The binder covered a largely helical surface of a phasin family protein from Geminicoccus, where nonpolar side chains lay among polar and charged ones. The structures and effects on binding reported here were all predicted by a model, and experiments might show something different.

Target sequence: MDGSNQLLTWWHAWLRLPLTLSAESLRFASRRCTAHADNMAALATCTSVREAAELQSAFTQRMLADYRDEAELLMREASEAVPSSRAA

Starting 92-residue minibinder: NNEKKKILLLVRLTFILDAVQFAVMAGGPKNFEEIMKIVRKVLKENGISEEVIEETETKSKKAAKDEKDPKDIITIVMLTLRKVAVKAILKN

This is the structural model for those sequences.
Amino acid sequence: MDGSNQLLTWWHAWLRLPLTLSAESLRFASRRCTAHADNMAALATCTSVREAAELQSAFTQRMLADYRDEAELLMREASEAVPSSRAA
Amino acid sequence: NNEKKKILLLVRLTFILDAVQFAVMAGGPKNFEEIMKIVRKVLKENGISEEVIEETETKSKKAAKDEKDPKDIITIVMLTLRKVAVKAILKN
Repeated sequence: MDGSNQLLTWWHAWLRLPLTLSAESLRFASRRCTAHADNMAALATCTSVREAAELQSAFTQRMLADYRDEAELLMREASEAVPSSRAA
Repeated sequence: NNEKKKILLLVRLTFILDAVQFAVMAGGPKNFEEIMKIVRKVLKENGISEEVIEETETKSKKAAKDEKDPKDIITIVMLTLRKVAVKAILKN
């Protein structure tokens, strides 16, 4: 009886990481799509190339920050999925 | 019309920058050479000229010379790429 519960526990632990990372990856992709939509909406009000380049510079800075945040989040999620063990 | 073409190229560049960042993050690179290998591949796939690719590599290699943290190397490469590509778009 306890063996089947341990197997289900192992299955959830080993399945949980791929599902968690996949879900976060999809949410991140959605955030990137939203950022591009916002960029296009802002560009619709631009009347010069210089103005468009300034907006693109601002979106590039946001993109770099978003990727840095995402990398940190994925690393945290991966480390949390590893079965913890206590010293001694 | 020429101005509209440049704006469209800037929009396209934004998507290319995002594609490069994604590929570098997914690959898990450890140093400048590994990062630049991924960057070159994505840029070629997206029709970026060899001139822009080579200038980006040269300038970012110089700027990242003493940098060891991959996150900082990637930042330098991406900012350099944008700067070089925008210059090429605005040239004519």

In the starting design, binder helix 1 ran from target Val49, past Gln56, to Arg32, His36, Met63 and Tyr67, while binder helix 4 lay against target Thr60, Leu64 and nearby residues. Each mutant was made from, and compared with, the best design so far, called the template. All substitutions were in the binder.

The first mutant, p.Leu13Tyr, replaced a helix 1 leucine that rested on target Gln56. Predicted affinity was essentially unchanged, and the template was kept. The tyrosine only grazed Gln56, suggesting that this position offered little for a larger ring to engage.

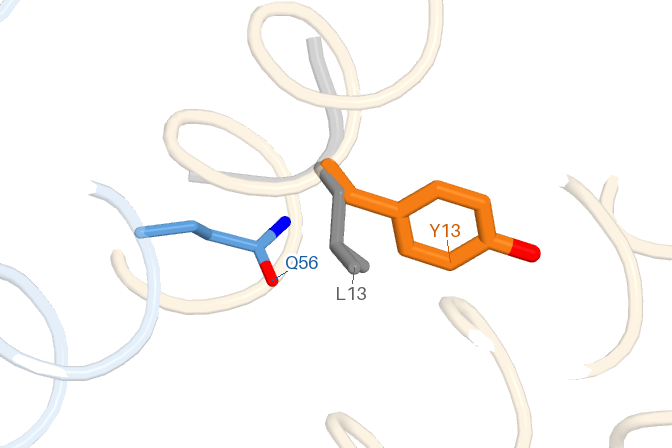
The p.Leu13Tyr substitution beside target Gln56, with the old side chain in gray, the new one in orange and target residues in blue. Throughout, dashed lines are the polar contacts of just the one model drawn; the discussion ignores those that don't recur across predictions.

The substitution p.Gln21Met altered a helix 1 residue lying against target Met63 and Tyr67. It was expected to enhance affinity, and this mutant became the template. Methionine kept both partners and also reached target Leu64, although binder Asp18 and Lys71 lost some packing. A flexible, nonpolar side chain probably suited this hydrophobic patch better than an amide, which is costly to remove from water.

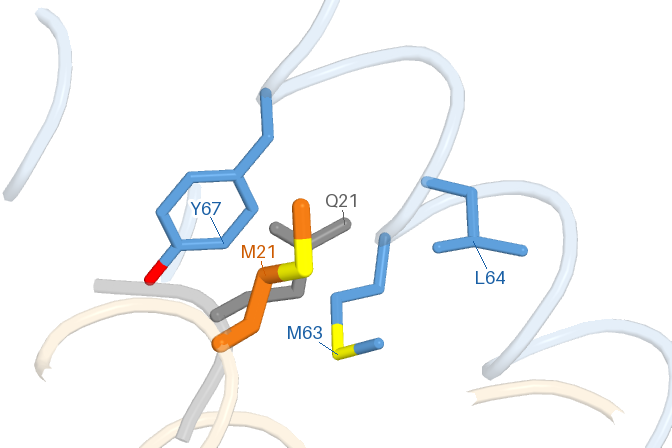
The p.Gln21Met substitution with target Met63, Leu64 and Tyr67.

Asp18, also in helix 1, formed a salt bridge with target Arg32, hydrogen-bonded to His36 and Tyr67, and touched Met63. With p.Asp18Phe, the design scored far below the template and was discarded. The model could not place this binder reliably, so no new contacts could be assigned. Phenylalanine has neither the charge nor the acceptor oxygens of a carboxylate, and presumably left the target's polar cluster unsatisfied.

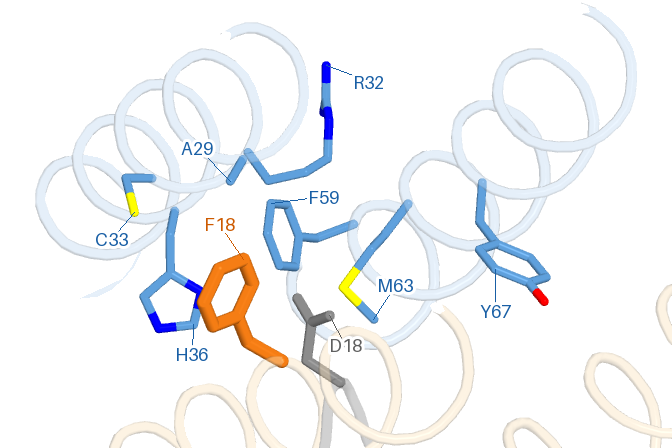
The p.Asp18Phe substitution amid target residues including Arg32, His36, Met63 and Tyr67.

In helix 4, p.Arg82Asn replaced an arginine that hydrogen-bonded to target Gln56 and lay across Ser57 and Thr60. Predicted affinity increased, and the substitution was carried forward. Asparagine packed against Thr60 and hydrogen-bonded to it. Binder Ile7 and Leu10 now met target Leu43, and Leu10 moved from Ala53 to Gln56. The shorter side chain may have allowed the binder to settle more comfortably on the target.

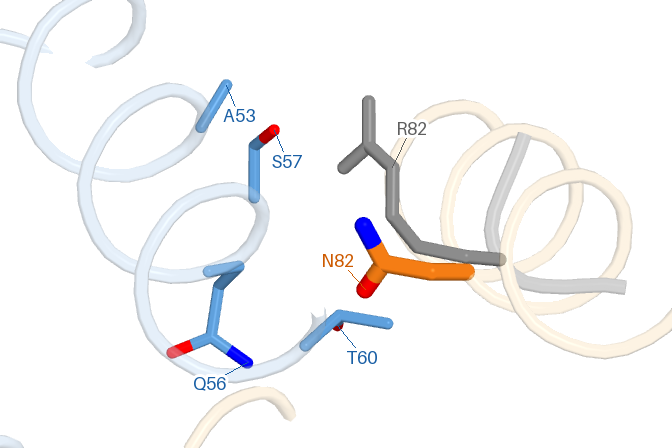
The p.Arg82Asn substitution with target Ala53, Gln56, Ser57 and Thr60.

One mutant combined p.Leu10Ala, p.Phe22Ile, p.Asn82Asp and p.Leu90Pro. In the template, Leu10 touched target Leu43 and Gln56, Phe22 skimmed Tyr67, Asn82 bonded to Thr60, and Leu90 covered Val49 and Ala53. By the model, this mutant was much less likely to bind, and it was dropped. Ile22 packed on Tyr67, but Ala10 lost Leu43, Asp82 lost the hydrogen bond, and Pro90 made no lasting contact. A new charge near the interface or a proline in helix 4 could have been harmful, though their effects were not separated.

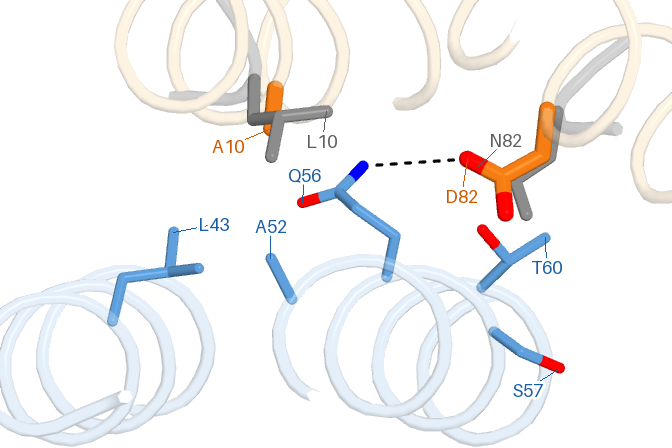
The p.Asn82Asp and p.Leu10Ala substitutions with target Leu43, Ala52, Gln56, Ser57 and Thr60.

The substitution p.Thr14Ser removed a methyl group from a helix 1 residue that hydrogen-bonded to target His36 and leaned on Phe59. The mutant scored level with the template and was not adopted. Serine stayed against Phe59 and bonded instead to target Asn39 and Gln56, so one set of polar partners apparently made up for the other.

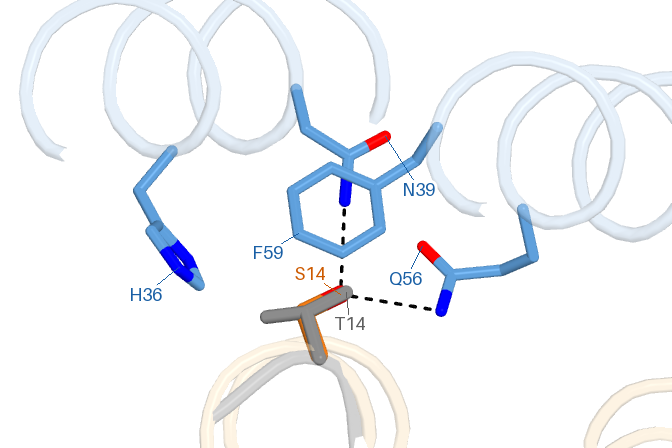
The p.Thr14Ser substitution with target His36, Asn39, Gln56 and Phe59.

Next, p.Val11Asn, p.Leu17Phe, p.Asp18Gly and p.Leu90Met were introduced together. Val11 had contacted target Met40, Leu17 had rested on Met63, Asp18 had bonded to Arg32, His36 and Tyr67, and Leu90 had covered Val49 and Ala53. Predicted affinity decreased sharply, and the template stood. Asn11 shifted to target Leu43, Phe17 added Thr60, Met90 kept only Val49, and Gly18 lost the polar bonds. The missing carboxylate was a plausible cause, in keeping with p.Asp18Phe, but the other substitutions may have contributed.

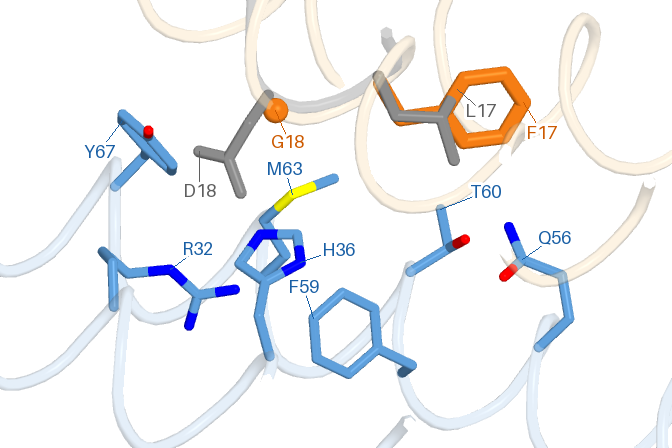
The p.Asp18Gly and p.Leu17Phe substitutions amid target residues including Arg32, His36, Thr60, Met63 and Tyr67.

Tested alone, p.Leu10Ala shortened the leucine that touched target Leu43 and Gln56 and whose backbone hydrogen-bonded to Gln56. No appreciable change in affinity was predicted, and leucine was retained. Alanine gave up Leu43 but preserved both interactions with Gln56. The large drop in the earlier combination therefore seemed to require at least one of the other substitutions.

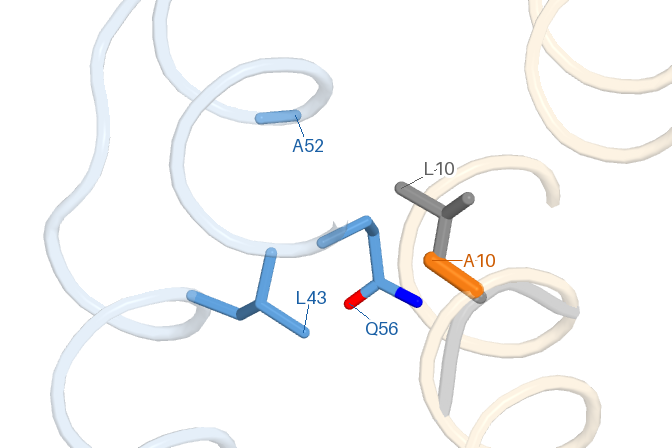
The p.Leu10Ala substitution with target Leu43, Ala52 and Gln56.

Another mutant carried p.Thr14Ser, p.Asp18Glu, p.Phe22Ala and p.Lys83Glu. Thr14 had contacted target His36 and Phe59, Asp18 had engaged Arg32, His36, Met63 and Tyr67, Phe22 had brushed Tyr67, and Lys83 in helix 4 had no regular partner. The combination scored above the template and replaced it. Glu18 kept the salt bridge and side-chain hydrogen bonds while packing against Arg32, His36 and Tyr67, but no longer touched Met63. Ser14 lay on Phe59, Ala22 remained marginal, and Glu83 stayed clear of the target. The longer acid may have fitted the polar cluster better, although it was never tested alone.

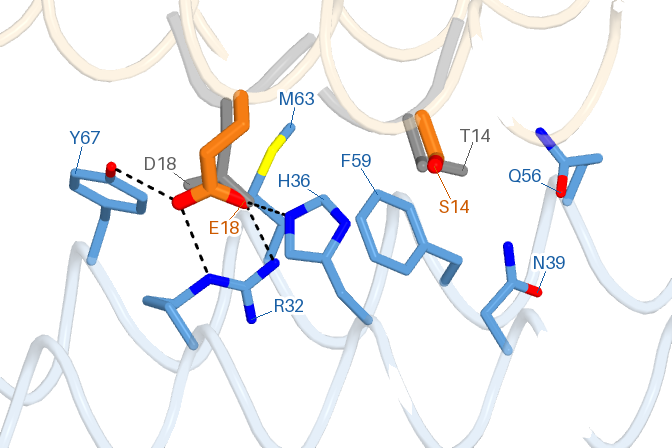
The p.Asp18Glu and p.Thr14Ser substitutions amid target residues including Arg32, His36, Phe59 and Tyr67.

Further along helix 1, p.Met25Lys changed a methionine resting on target Tyr67. Predicted affinity held steady, and the template was left as it was. Lysine also lay against Tyr67, probably because its aliphatic stem could stand in for methionine. Binder Met21 lost its contact with target Leu64 at no evident cost.

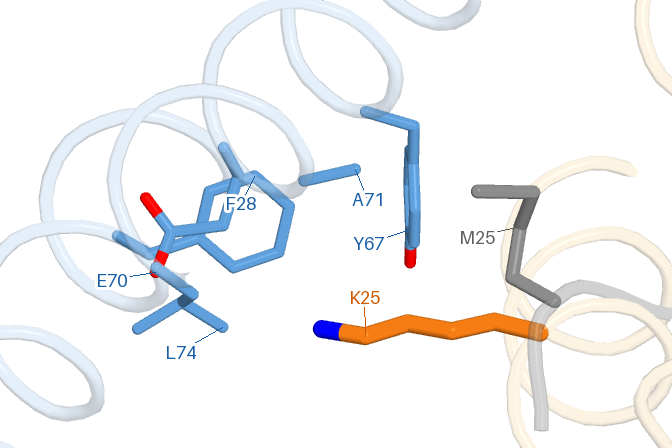
The p.Met25Lys substitution near target Phe28, Tyr67, Glu70, Ala71 and Leu74.

At the start of helix 1, p.Asn2Lys replaced a residue with no persistent target contact. The model judged the mutant about as likely to bind as the template, which was kept. Lysine found no partner either, consistent with a position outside the interface.

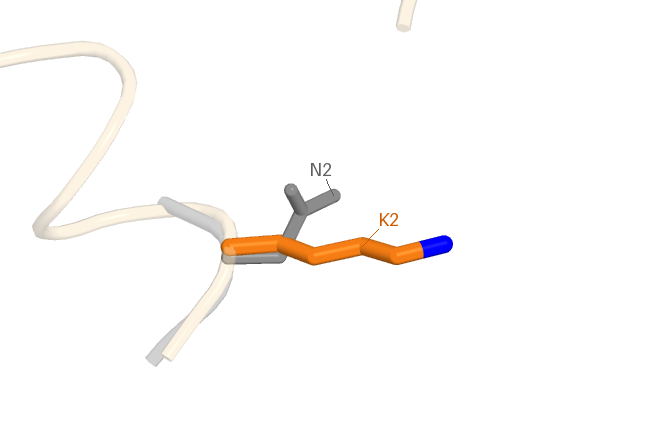
The p.Asn2Lys substitution, with no target residue near enough to be drawn.

The substitution p.Phe15Asn removed a helix 1 ring that sat against target His36 and Met40. It was expected to leave affinity much the same and was not carried forward. Asparagine hydrogen-bonded to His36, and neighboring binder Ser14 gained bonds to target Asn39 and Gln56. These polar interactions may have offset the lost aromatic packing.

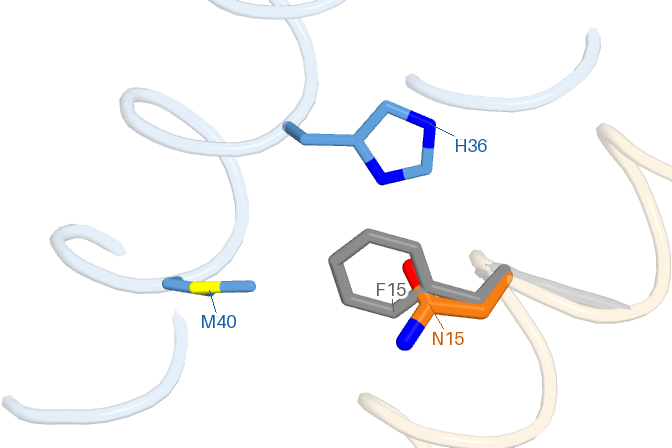
The p.Phe15Asn substitution with target His36 and Met40.

The substitutions p.Leu13Met, p.Glu18Val, p.Met21Phe and p.Leu90Gln were then combined. Leu13 had grazed target Gln56, Glu18 had bonded to Arg32, His36 and Tyr67, Met21 had filled the patch of Met63, Leu64 and Tyr67, and Leu90 had covered Val49 and Ala53. This set was expected to reduce affinity greatly and was rejected. No dependable arrangement of the complex emerged. Removal of the acid at position 18 was again a likely contributor, though a rigid ring at 21 or an amide at 90 could also have interfered.

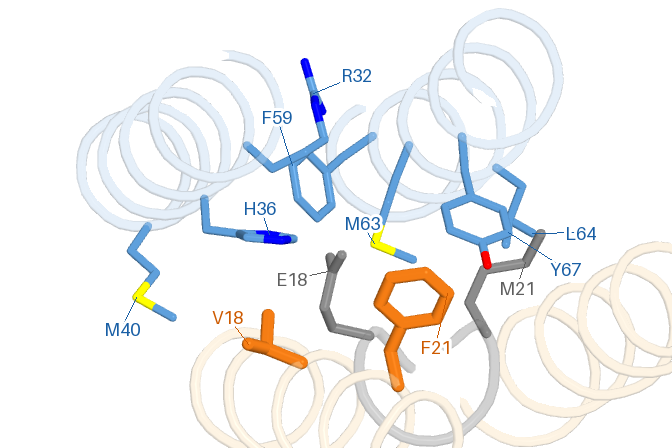
The p.Glu18Val and p.Met21Phe substitutions amid target residues including Arg32, His36, Met63, Leu64 and Tyr67.

A mutant bearing p.Ser14Thr, p.Glu18Asp, p.Met21Gln and p.Asn82Arg restored the starting residues at these positions. In the template they contacted, respectively, target Phe59, the polar cluster around Arg32, the hydrophobic patch around Met63, and Gln56 with Thr60. The mutant scored far below the template and was set aside. Thr14 added Gln56, Asp18 kept the salt bridge, Gln21 lost Leu64, and Arg82 stretched across Ala53, Gln56, Ser57 and Thr60. Helix 1 exchanged its contacts with target Leu43 for contacts with Val49. The drop agreed with the earlier individual gains at positions 21 and 82, and suggested that the salt bridge alone was insufficient.

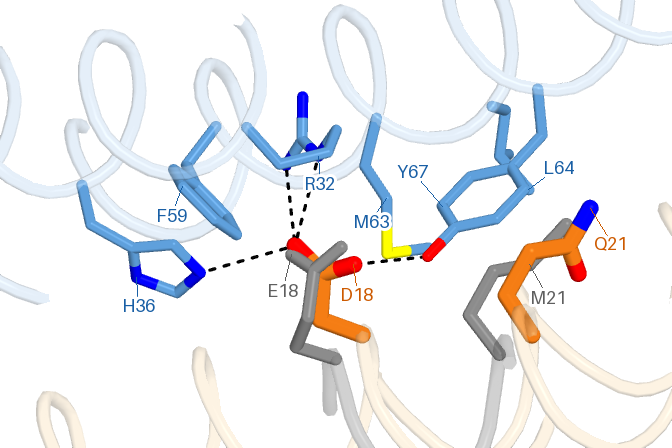
The p.Glu18Asp and p.Met21Gln substitutions with target Arg32, His36, Phe59, Met63, Leu64 and Tyr67.

With p.Ala22Gln, a longer side chain replaced a helix 1 alanine that scarcely reached target Tyr67. Predicted affinity neither rose nor fell appreciably, so alanine stayed. Glutamine did pack against Tyr67, but contact at this edge of the interface seemed to add little.

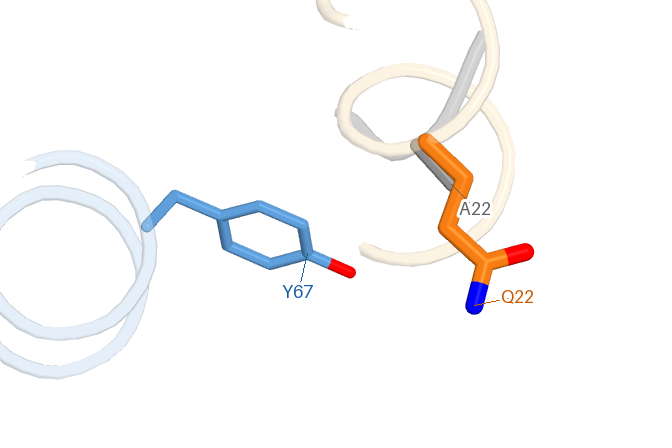
The p.Ala22Gln substitution beside target Tyr67.

In helix 4, p.Val86Ala trimmed a valine that contacted target Ala53 and Gln56. The mutant scored about the same as the template and was not taken forward. Alanine made no stable contact, and binder Asn82 lost its hydrogen bond to target Thr60. The contacts did not explain this tolerance, which implied that the benefit of Asn82 did not rest on that bond alone.

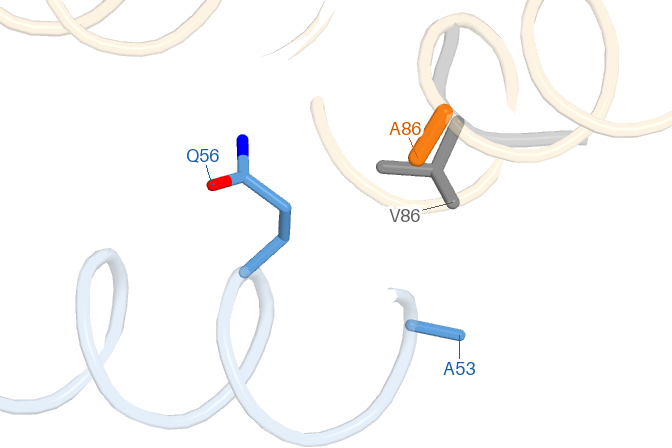
The p.Val86Ala substitution with target Ala53 and Gln56.

The substitution p.Glu3Val changed an early helix 1 residue that had touched target Val49 in the starting design but had no consistent partner in the template. By the model, binding was about equally likely, and the template was retained. Valine also stayed off the target, and a distant new hydrogen bond between binder Thr75 and target Arg68 brought no apparent benefit.

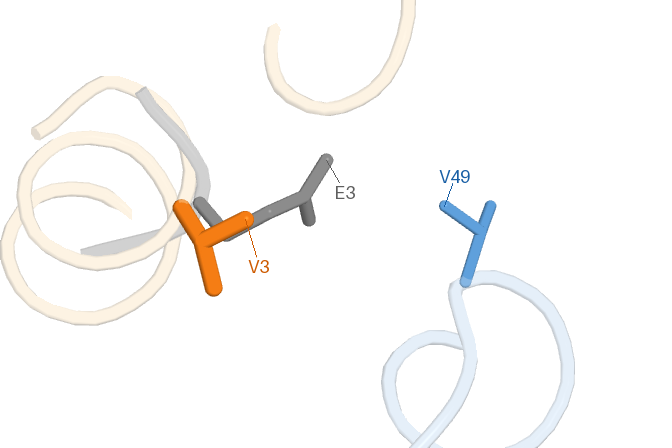
The p.Glu3Val substitution near target Val49.

The best design overall carried p.Thr14Ser, p.Asp18Glu, p.Gln21Met, p.Phe22Ala, p.Arg82Asn and p.Lys83Glu. It scored far above the starting design, and its interface was predicted with confidence.

Final sequence: NNEKKKILLLVRLSFILEAVMAAVMAGGPKNFEEIMKIVRKVLKENGISEEVIEETETKSKKAAKDEKDPKDIITIVMLTLNEVAVKAILKN

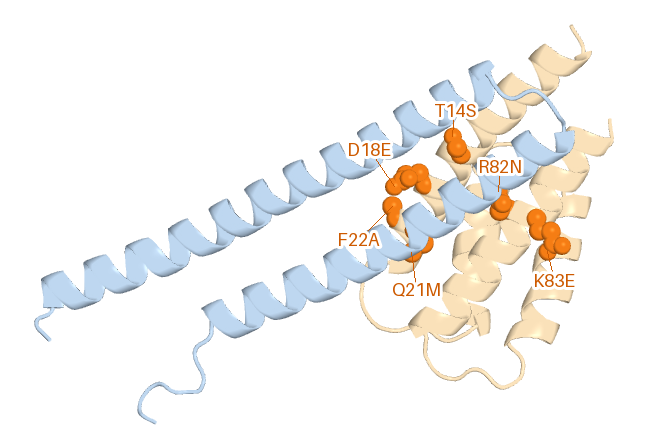
The whole final complex, with the target in pale blue, the binder in pale orange and side chains that differ from the start as orange spheres.

Taken together, the predictions favored an acid at binder position 18, glutamate in the best design, facing target Arg32, His36 and Tyr67. They also favored a flexible hydrophobic residue, methionine, at 21 against target Met63, Leu64 and Tyr67, and a short neutral amide, asparagine, at 82 beside target Thr60. Around these, binder Ile7, Val11, Leu17, Met78, Leu79 and Leu90 supplied nonpolar packing, although their individual importance was not established. Binder positions 2, 3, 10, 13, 14, 15, 22, 25 and 86 each tolerated the single substitution tried, and extra contacts there did not raise predicted affinity.

The predictions argued most clearly against removing the carboxylate at 18, and also against glutamine at 21 or arginine at 82. Aspartate at 82, phenylalanine at 17 or 21, asparagine at 11 and replacements of Leu90 appeared only in combinations that scored far lower, so they remained suspect without being individually implicated.